# Binding the helical face of a Runella DUF5615 protein

A phenylalanine sits on a helix of this DUF5615 domain-containing protein from Runella, with valines, an alanine and a tyrosine nearby and polar side chains around them. A helical minibinder of 67 residues was placed against this patch. Every structure and every effect on binding described here came from computation, and none was measured.

Target sequence: MKFLLDENLPSYYSEVFCIDKNHEGFHVSDYGLTNTPDDVIRVFAQANGFTIVTFDLDFSRLAALNNEAKPSVLTFRTSKMSKTFLKSFVENHLSELLPYLETGATVTVDDRKIRIKQLPF

Starting binder: QRLRELYEALARSGLSRARRRGYALLFEAAPNMSRRDYEILAEYIRRQRLGPVYEVFLAYARELDAQ

At the start, the binder's second helix lay against the target's Tyr31, Gly32, Phe44 and Ala47. Its third helix covered the target's stretch from Thr36 to Val43, and binder Asp37 formed a salt bridge with target Arg42. Each step made a few swaps in the working design, the best binder up to that point, and they were kept only if they improved it. Swaps always name binder residues.

## The second helix and the target's Phe44

The first step, Ala18Arg + Leu26Phe, raised computed binding. In the binder's second helix, Ala18 had rested on target Tyr31, whereas the longer arginine lay against target Asp30. Leu26 had touched target Phe44, and the phenylalanine reached Val43 as well. A broader nonpolar side chain plausibly covered this patch better, although either swap could have supplied the gain. Both were kept.

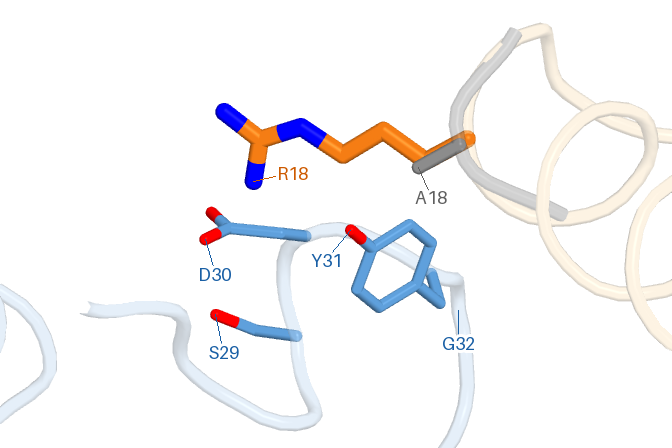
Ala18Arg near target Asp30 and Tyr31, with the old side chain in gray, the new one in orange and target residues in blue. Here and below, any dashes link polar atoms that lie close in one sampled model; only those that persist from model to model count as bonds in the text.

With Phe26Met + Ala29Gly, computed binding went up again. Met26 held target Phe44 but gave up Val43, and Gly29 only grazed target Ala47, where the alanine had packed. New hydrogen bonds involving backbone atoms joined binder Leu25 to target Asn48, and binder Asn32 to target Gln46 and Ala47. Removing a methyl group may have let the helix settle closer. This became the working design.

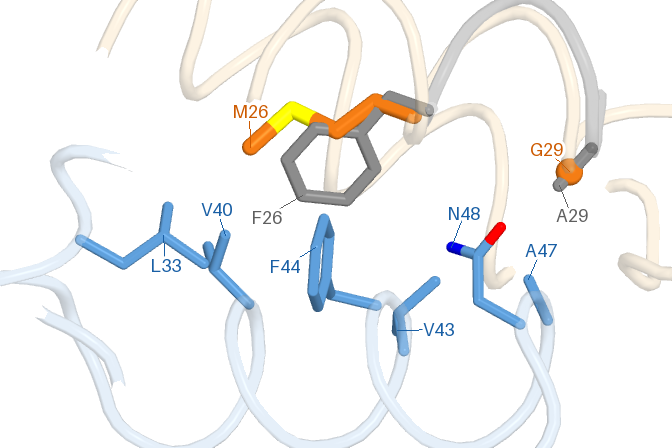
Phe26Met + Ala29Gly, with target Val43, Phe44, Ala47 and Asn48.

## Charged positions and their neighbors

Arg21Leu + Asp37Thr was far inferior by the score. Leu21 still lay on target Tyr31. Thr37, in the third helix, kept target Val43 but, being neutral, could not form the salt bridge to target Arg42. Binder Asn32 also lost its hydrogen bonds. The missing charge pair was a likely cost.

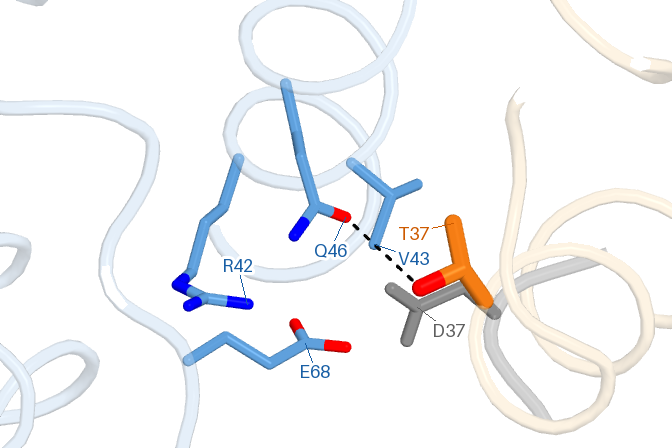
Asp37Thr beside target Arg42, Val43 and Glu68.

Computed binding fell steeply with Arg18Ser + Leu25Ile + Asp37Tyr, and the binder could not be placed reliably. The swaps shortened the side chain on target Asp30, put a beta-branched residue against target Tyr31 and Phe44, and replaced the acid facing target Arg42 with a bulky ring. Their effects could not be separated.

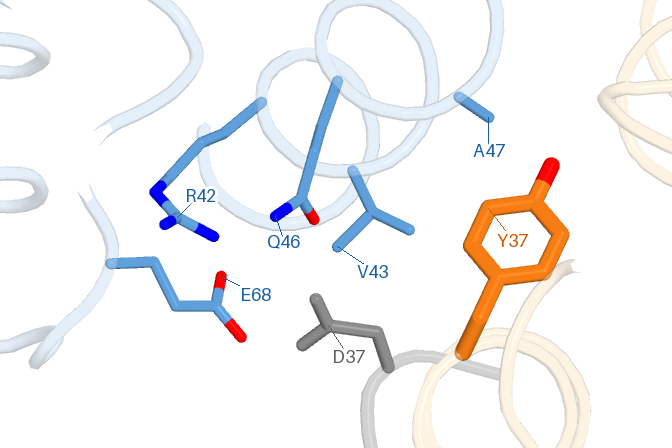
Asp37Tyr among target Arg42, Val43, Gln46 and Glu68.

## The patch formed by target Leu33, Val40 and Phe44

Tyr7Glu + Ala24Val + Met26Phe proved far superior by the score. Binder positions 7 and 24 had no lasting contact with the target before or after. Where methionine had touched only target Phe44, Phe26 now spanned Leu33, Val40 and Phe44. Binder Arg21 gained a hydrogen bond to the backbone of target Asp30, while binder Ile40 and Leu41 loosened their packing. The ring's fit was the most visible explanation, though the other swaps may have acted through the binder's fold. All three were carried forward.

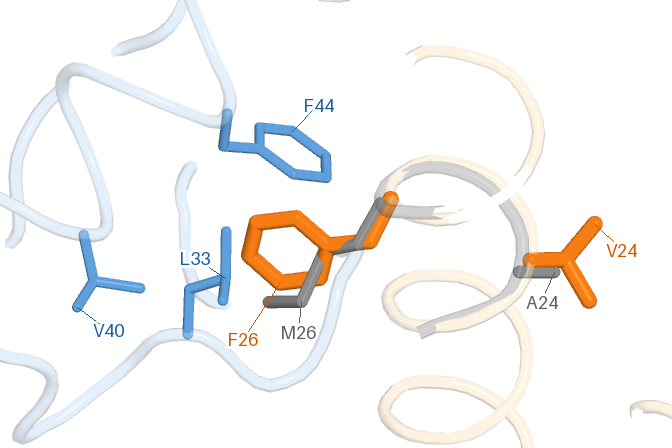
Met26Phe and Ala24Val, with target Leu33, Val40 and Phe44.

Arg19Gln + Ala42Arg left computed binding about level. Gln19 lay on target Gly32 just as the arginine had, and binder position 42 stayed clear of the target. The charge at position 19 therefore seemed dispensable. The pair was not kept.

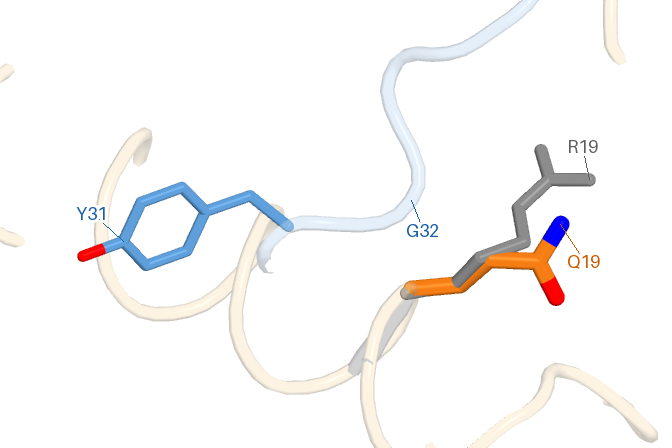
Arg19Gln next to target Tyr31 and Gly32.

After Arg19Phe + Gly22Val, computed binding dropped sharply and no dependable pose emerged. Binder Gly22 had skimmed target Tyr31 and Phe44, and a valine may have had no room there. The rigid ring introduced opposite target Gly32 could also have contributed.

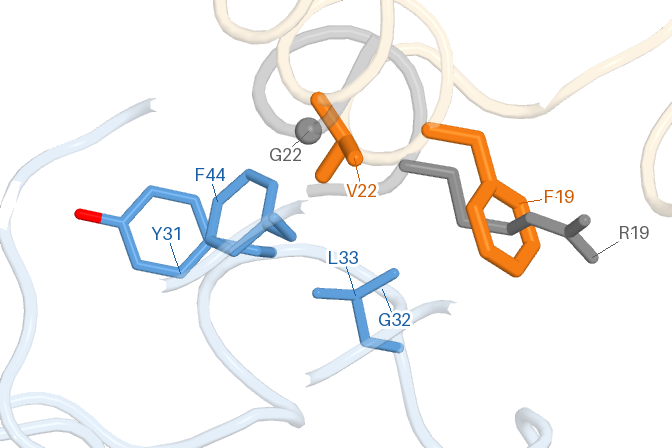
Gly22Val and Arg19Phe, with target Tyr31, Gly32 and Phe44.

## The third helix and the target's Thr36

Arg36Lys + Tyr44Asp sent computed binding far down, leaving the pose uncertain. Binder Arg36 had hydrogen-bonded to target Asn66. Binder Tyr44 had hydrogen-bonded to target Thr36 while covering Thr36, Pro37 and Val40. A short, charged aspartate would be a poor substitute on that largely nonpolar surface, though the lysine's share was unknown.

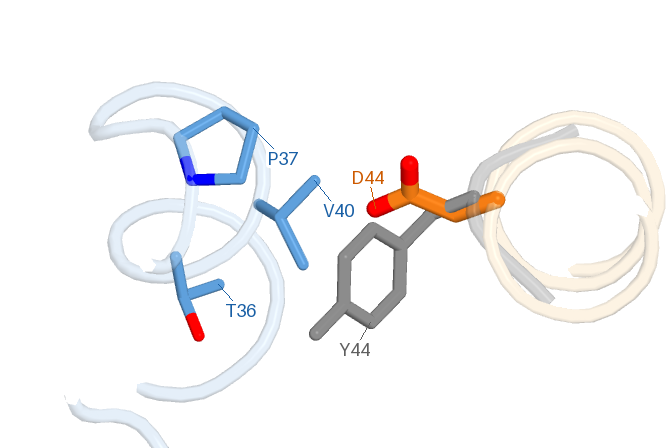
Tyr44Asp near target Thr36, Pro37 and Val40, with the variant laid onto the earlier design's pose.

## Binder position 26 and the target's nonpolar patch

Arg19Met + Phe26Arg was much inferior by the score, with no trustworthy placement. Methionine retained a long, flexible chain at the position facing target Gly32. Arginine brought a charge to the position facing target Leu33, Val40 and Phe44, and the cost of burying it seemed the likelier cause.

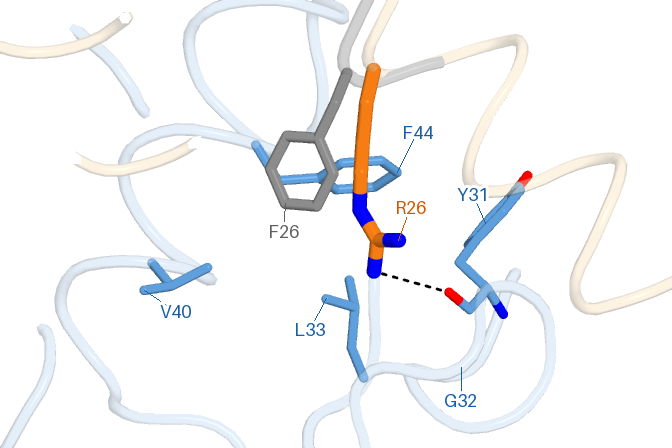
Phe26Arg with target Leu33, Val40 and Phe44.

For Arg19Ser + Phe26Leu, computed binding went down a long way. Ser19 only brushed target Gly32, and Leu26 kept target Phe44 but lost Leu33 and Val40. Binder Asn32 also lost its bond to target Gln46. Both smaller side chains covered less, so being nonpolar was perhaps not enough at position 26.

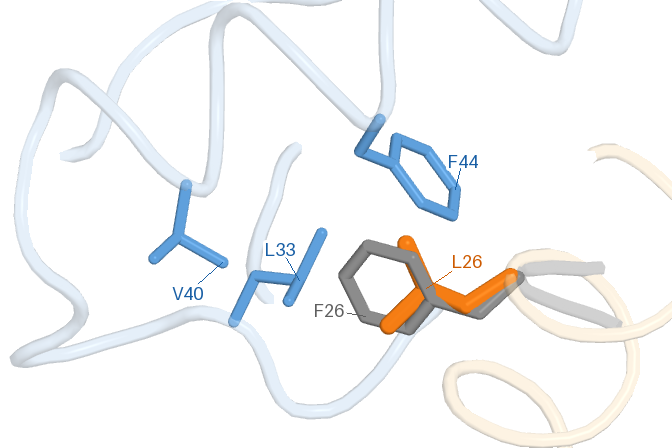
Phe26Leu against target Leu33, Val40 and Phe44.

Phe26Tyr + Asp37Glu also lowered computed binding greatly, and the model found no convincing pose. Each swap was chemically modest: one added a hydroxyl to the ring on the target's nonpolar patch, and the other lengthened the acid paired with target Arg42. Either could have upset a close fit.

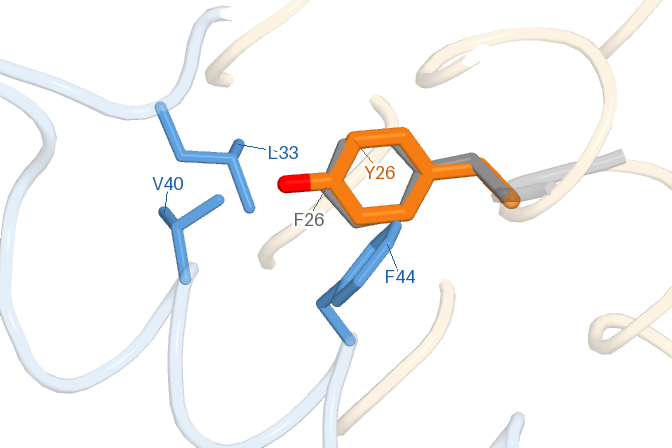
Phe26Tyr near target Leu33, Val40 and Phe44.

## The flanks of the patch

Leu25Ala + Ile40Glu came out far inferior by the score, and the binder moved to a different pose. Leu25 had packed against target Tyr31, Phe44 and Asn48, while Ile40 had lightly touched the target from Asp39 to Val43. Now Ala25 grazed target Met81, and Glu40 lay on target Tyr12 with a salt bridge to Lys83. Lost packing and an acid near target Asp39 may have disfavored the original site.

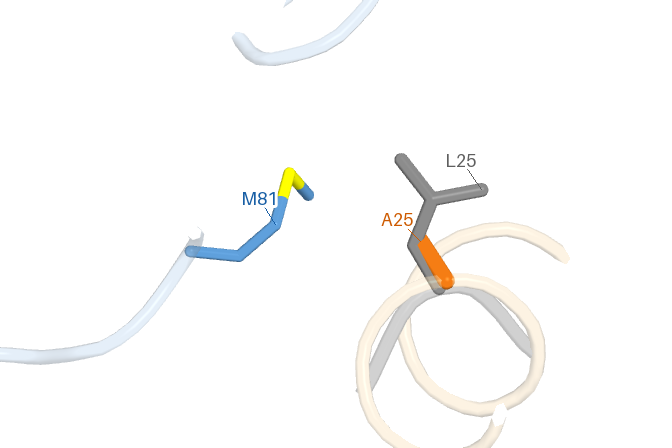
Leu25Ala near target Met81, with the old binder laid onto the new pose.

Arg18Ala + Gly29Ala, which restored two starting residues, brought computed binding down. Ala18 made only glancing contact around target Asp30. Ala29 packed on target Ala47 again, but the bonds from binder Leu25 to target Asn48 and from binder Asn32 to target Gln46 disappeared. Both had arrived with Gly29, supporting the idea that glycine allowed a closer approach.

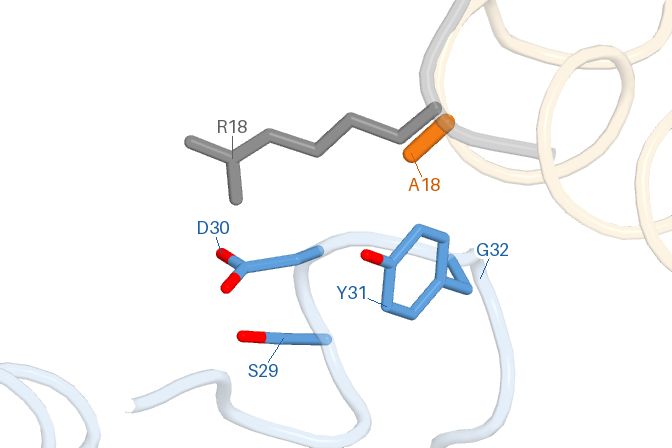
Arg18Ala beside target Ser29, Asp30, Tyr31 and Gly32.

Asn32Asp + Asp37Asn was inferior by the score. Binder Asp32 lost the asparagine's contacts with target Gln46 and Ala47, and an aspartate side chain cannot donate a hydrogen bond to a backbone carbonyl. Binder Asn37 traded the salt bridge for hydrogen bonds to target Arg42, Gln46 and Glu68. These apparently did not make up for the losses.

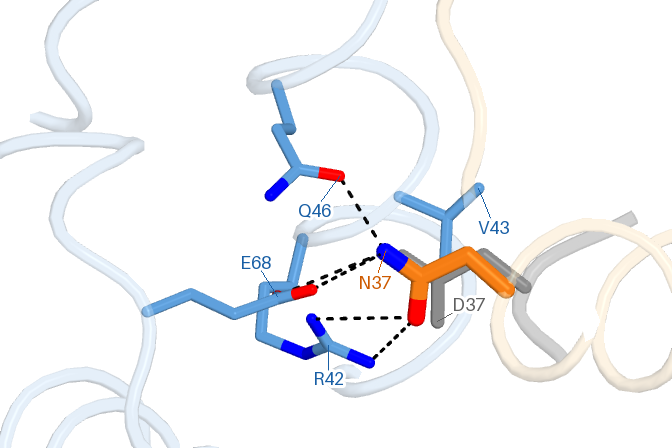
Asp37Asn with target Arg42, Gln46 and Glu68.

Under Arg21Tyr + Ile40Met + Tyr44Trp, computed binding fell heavily. Tyr21 stayed on target Tyr31 without the bond to Asp30, and Met40 packed more fully on target Asp39, Val40 and Val43. Trp44 covered the same target residues as the tyrosine but lost the bond to Thr36. Extra bulk seemed a poor exchange for those polar contacts.

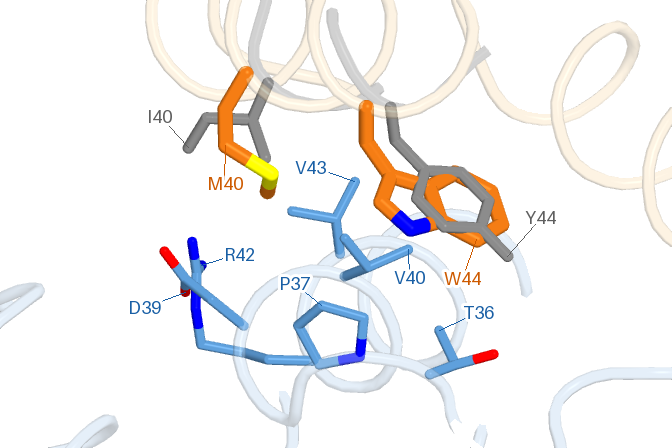
Tyr44Trp and Ile40Met, with target Thr36, Pro37, Asp39, Val40 and Val43.

## The aromatic contacts with target Tyr31 and Phe44

Phe26Tyr + Ile40Val produced a large fall in computed binding. Tyr26 touched target Leu33, Val40 and Phe44 as before, Val40 of the binder rested on target Val43, and binder Arg21 lost its bond to target Asp30. The contacts explained little of so large a drop. Since both tyrosine variants fared badly, a buried hydroxyl was a reasonable suspect.

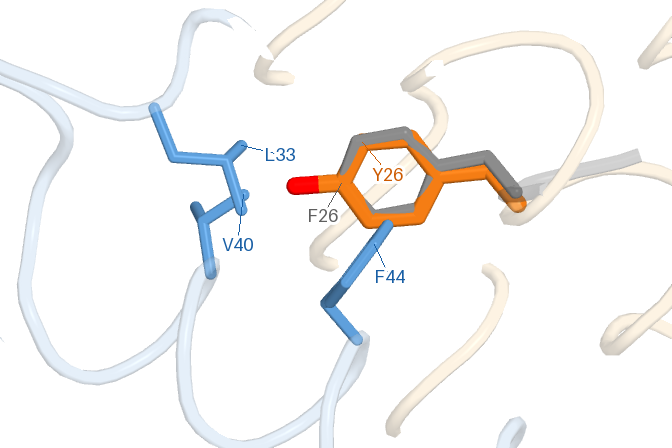
Phe26Tyr beside target Leu33, Val40 and Phe44.

Computed binding declined with Ala11Glu + Phe26Met. Position 11, in the binder's first helix, stayed away from the target. Met26 reached only target Phe44, and binder Arg21 again lost its hydrogen bond. This pointed to phenylalanine as the better fit, and suggested that the earlier gain with methionine owed more to Gly29.

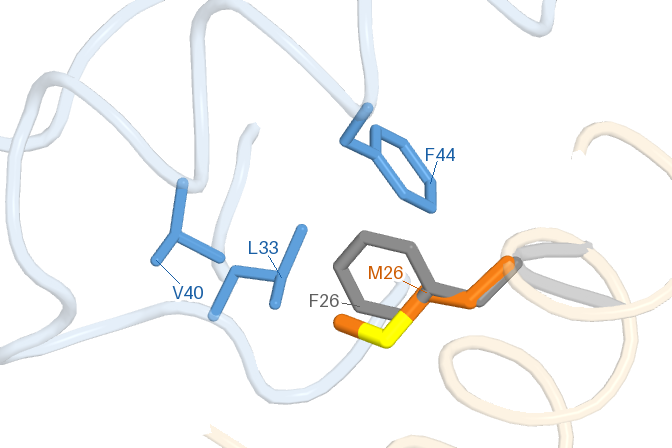
Phe26Met with target Leu33, Val40 and Phe44.

Arg21Leu + Leu25Ser was roughly equal by the score and was not adopted. Leu21 kept target Tyr31 but lost the bond to Asp30. Ser25 still touched target Tyr31 and Phe44 and retained the backbone bond to Asn48. Neither original side chain appeared essential, which cast more suspicion on Asp37Thr in the earlier step containing Arg21Leu.

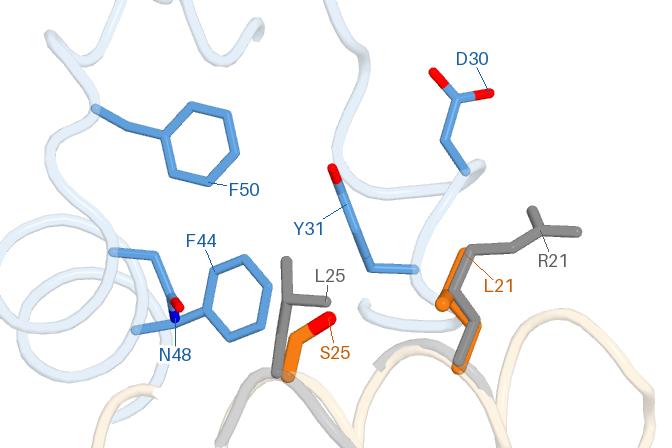
Leu25Ser and Arg21Leu, with target Asp30, Tyr31, Phe44 and Asn48.

Leu25His + Met33Lys drove computed binding far down and gave no reliable pose. Histidine put a polar ring where leucine had met target Tyr31 and Phe44. Lysine added a charge to the binder's loop, where methionine had covered target Val43 and Ala47. Either may have suited these nonpolar contacts poorly.

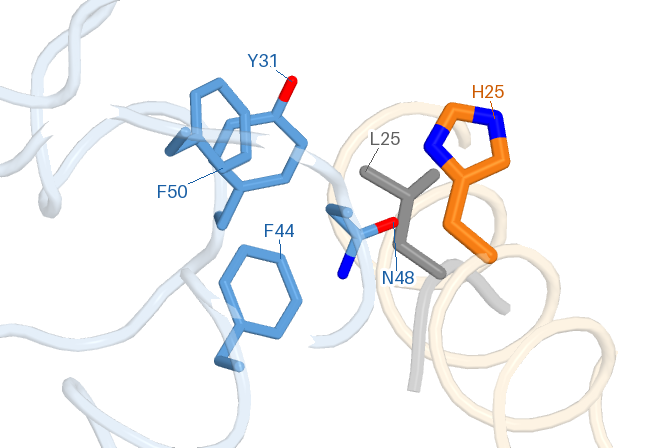
Leu25His among target Tyr31, Phe44, Asn48 and Phe50.

## The whole interface

The best design overall was the one from the fifth step, carrying Tyr7Glu + Ala18Arg + Ala24Val + Leu26Phe + Ala29Gly relative to the start. Its computed binding was far above the starting binder's, and its interface was predicted with confidence.

Final binder: QRLRELEEALARSGLSRRRRRGYVLFFEGAPNMSRRDYEILAEYIRRQRLGPVYEVFLAYARELDAQ

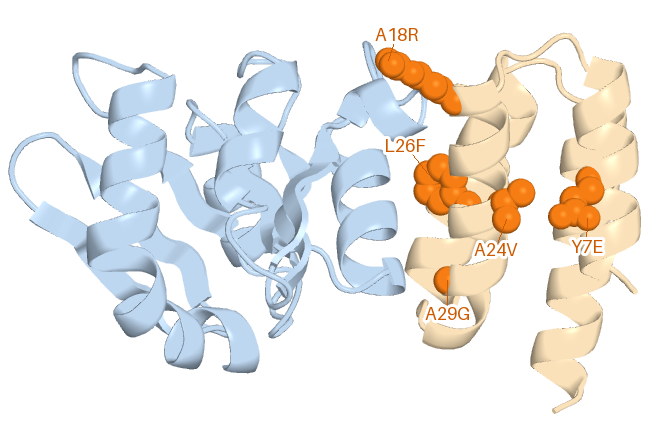
The final complex, with the target in pale blue, the binder in pale orange and side chains that differ from the start as orange spheres.

Because swaps always came in groups, the preference at any one position remained an inference. The predictions favored phenylalanine at binder position 26, spanning target Leu33, Val40 and Phe44, over leucine, methionine, tyrosine or arginine. They favored glycine at binder positions 22 and 29, where the helix ran close to the target, and Asn32 for bonding to target Gln46 and Ala47. The better binders also kept Met33 on target Val43 and Ala47, Asp37 opposite target Arg42, and Tyr44 over target Thr36, Pro37 and Val40.

Arginine at binder position 18 accompanied a gain, while position 19 tolerated glutamine and positions 21 and 25 tolerated leucine and serine together. The predictions argued against putting charges or a hydroxyl into the central nonpolar patch, adding bulk at the glycines, placing an acid at binder position 40, or giving up the salt bridge to target Arg42.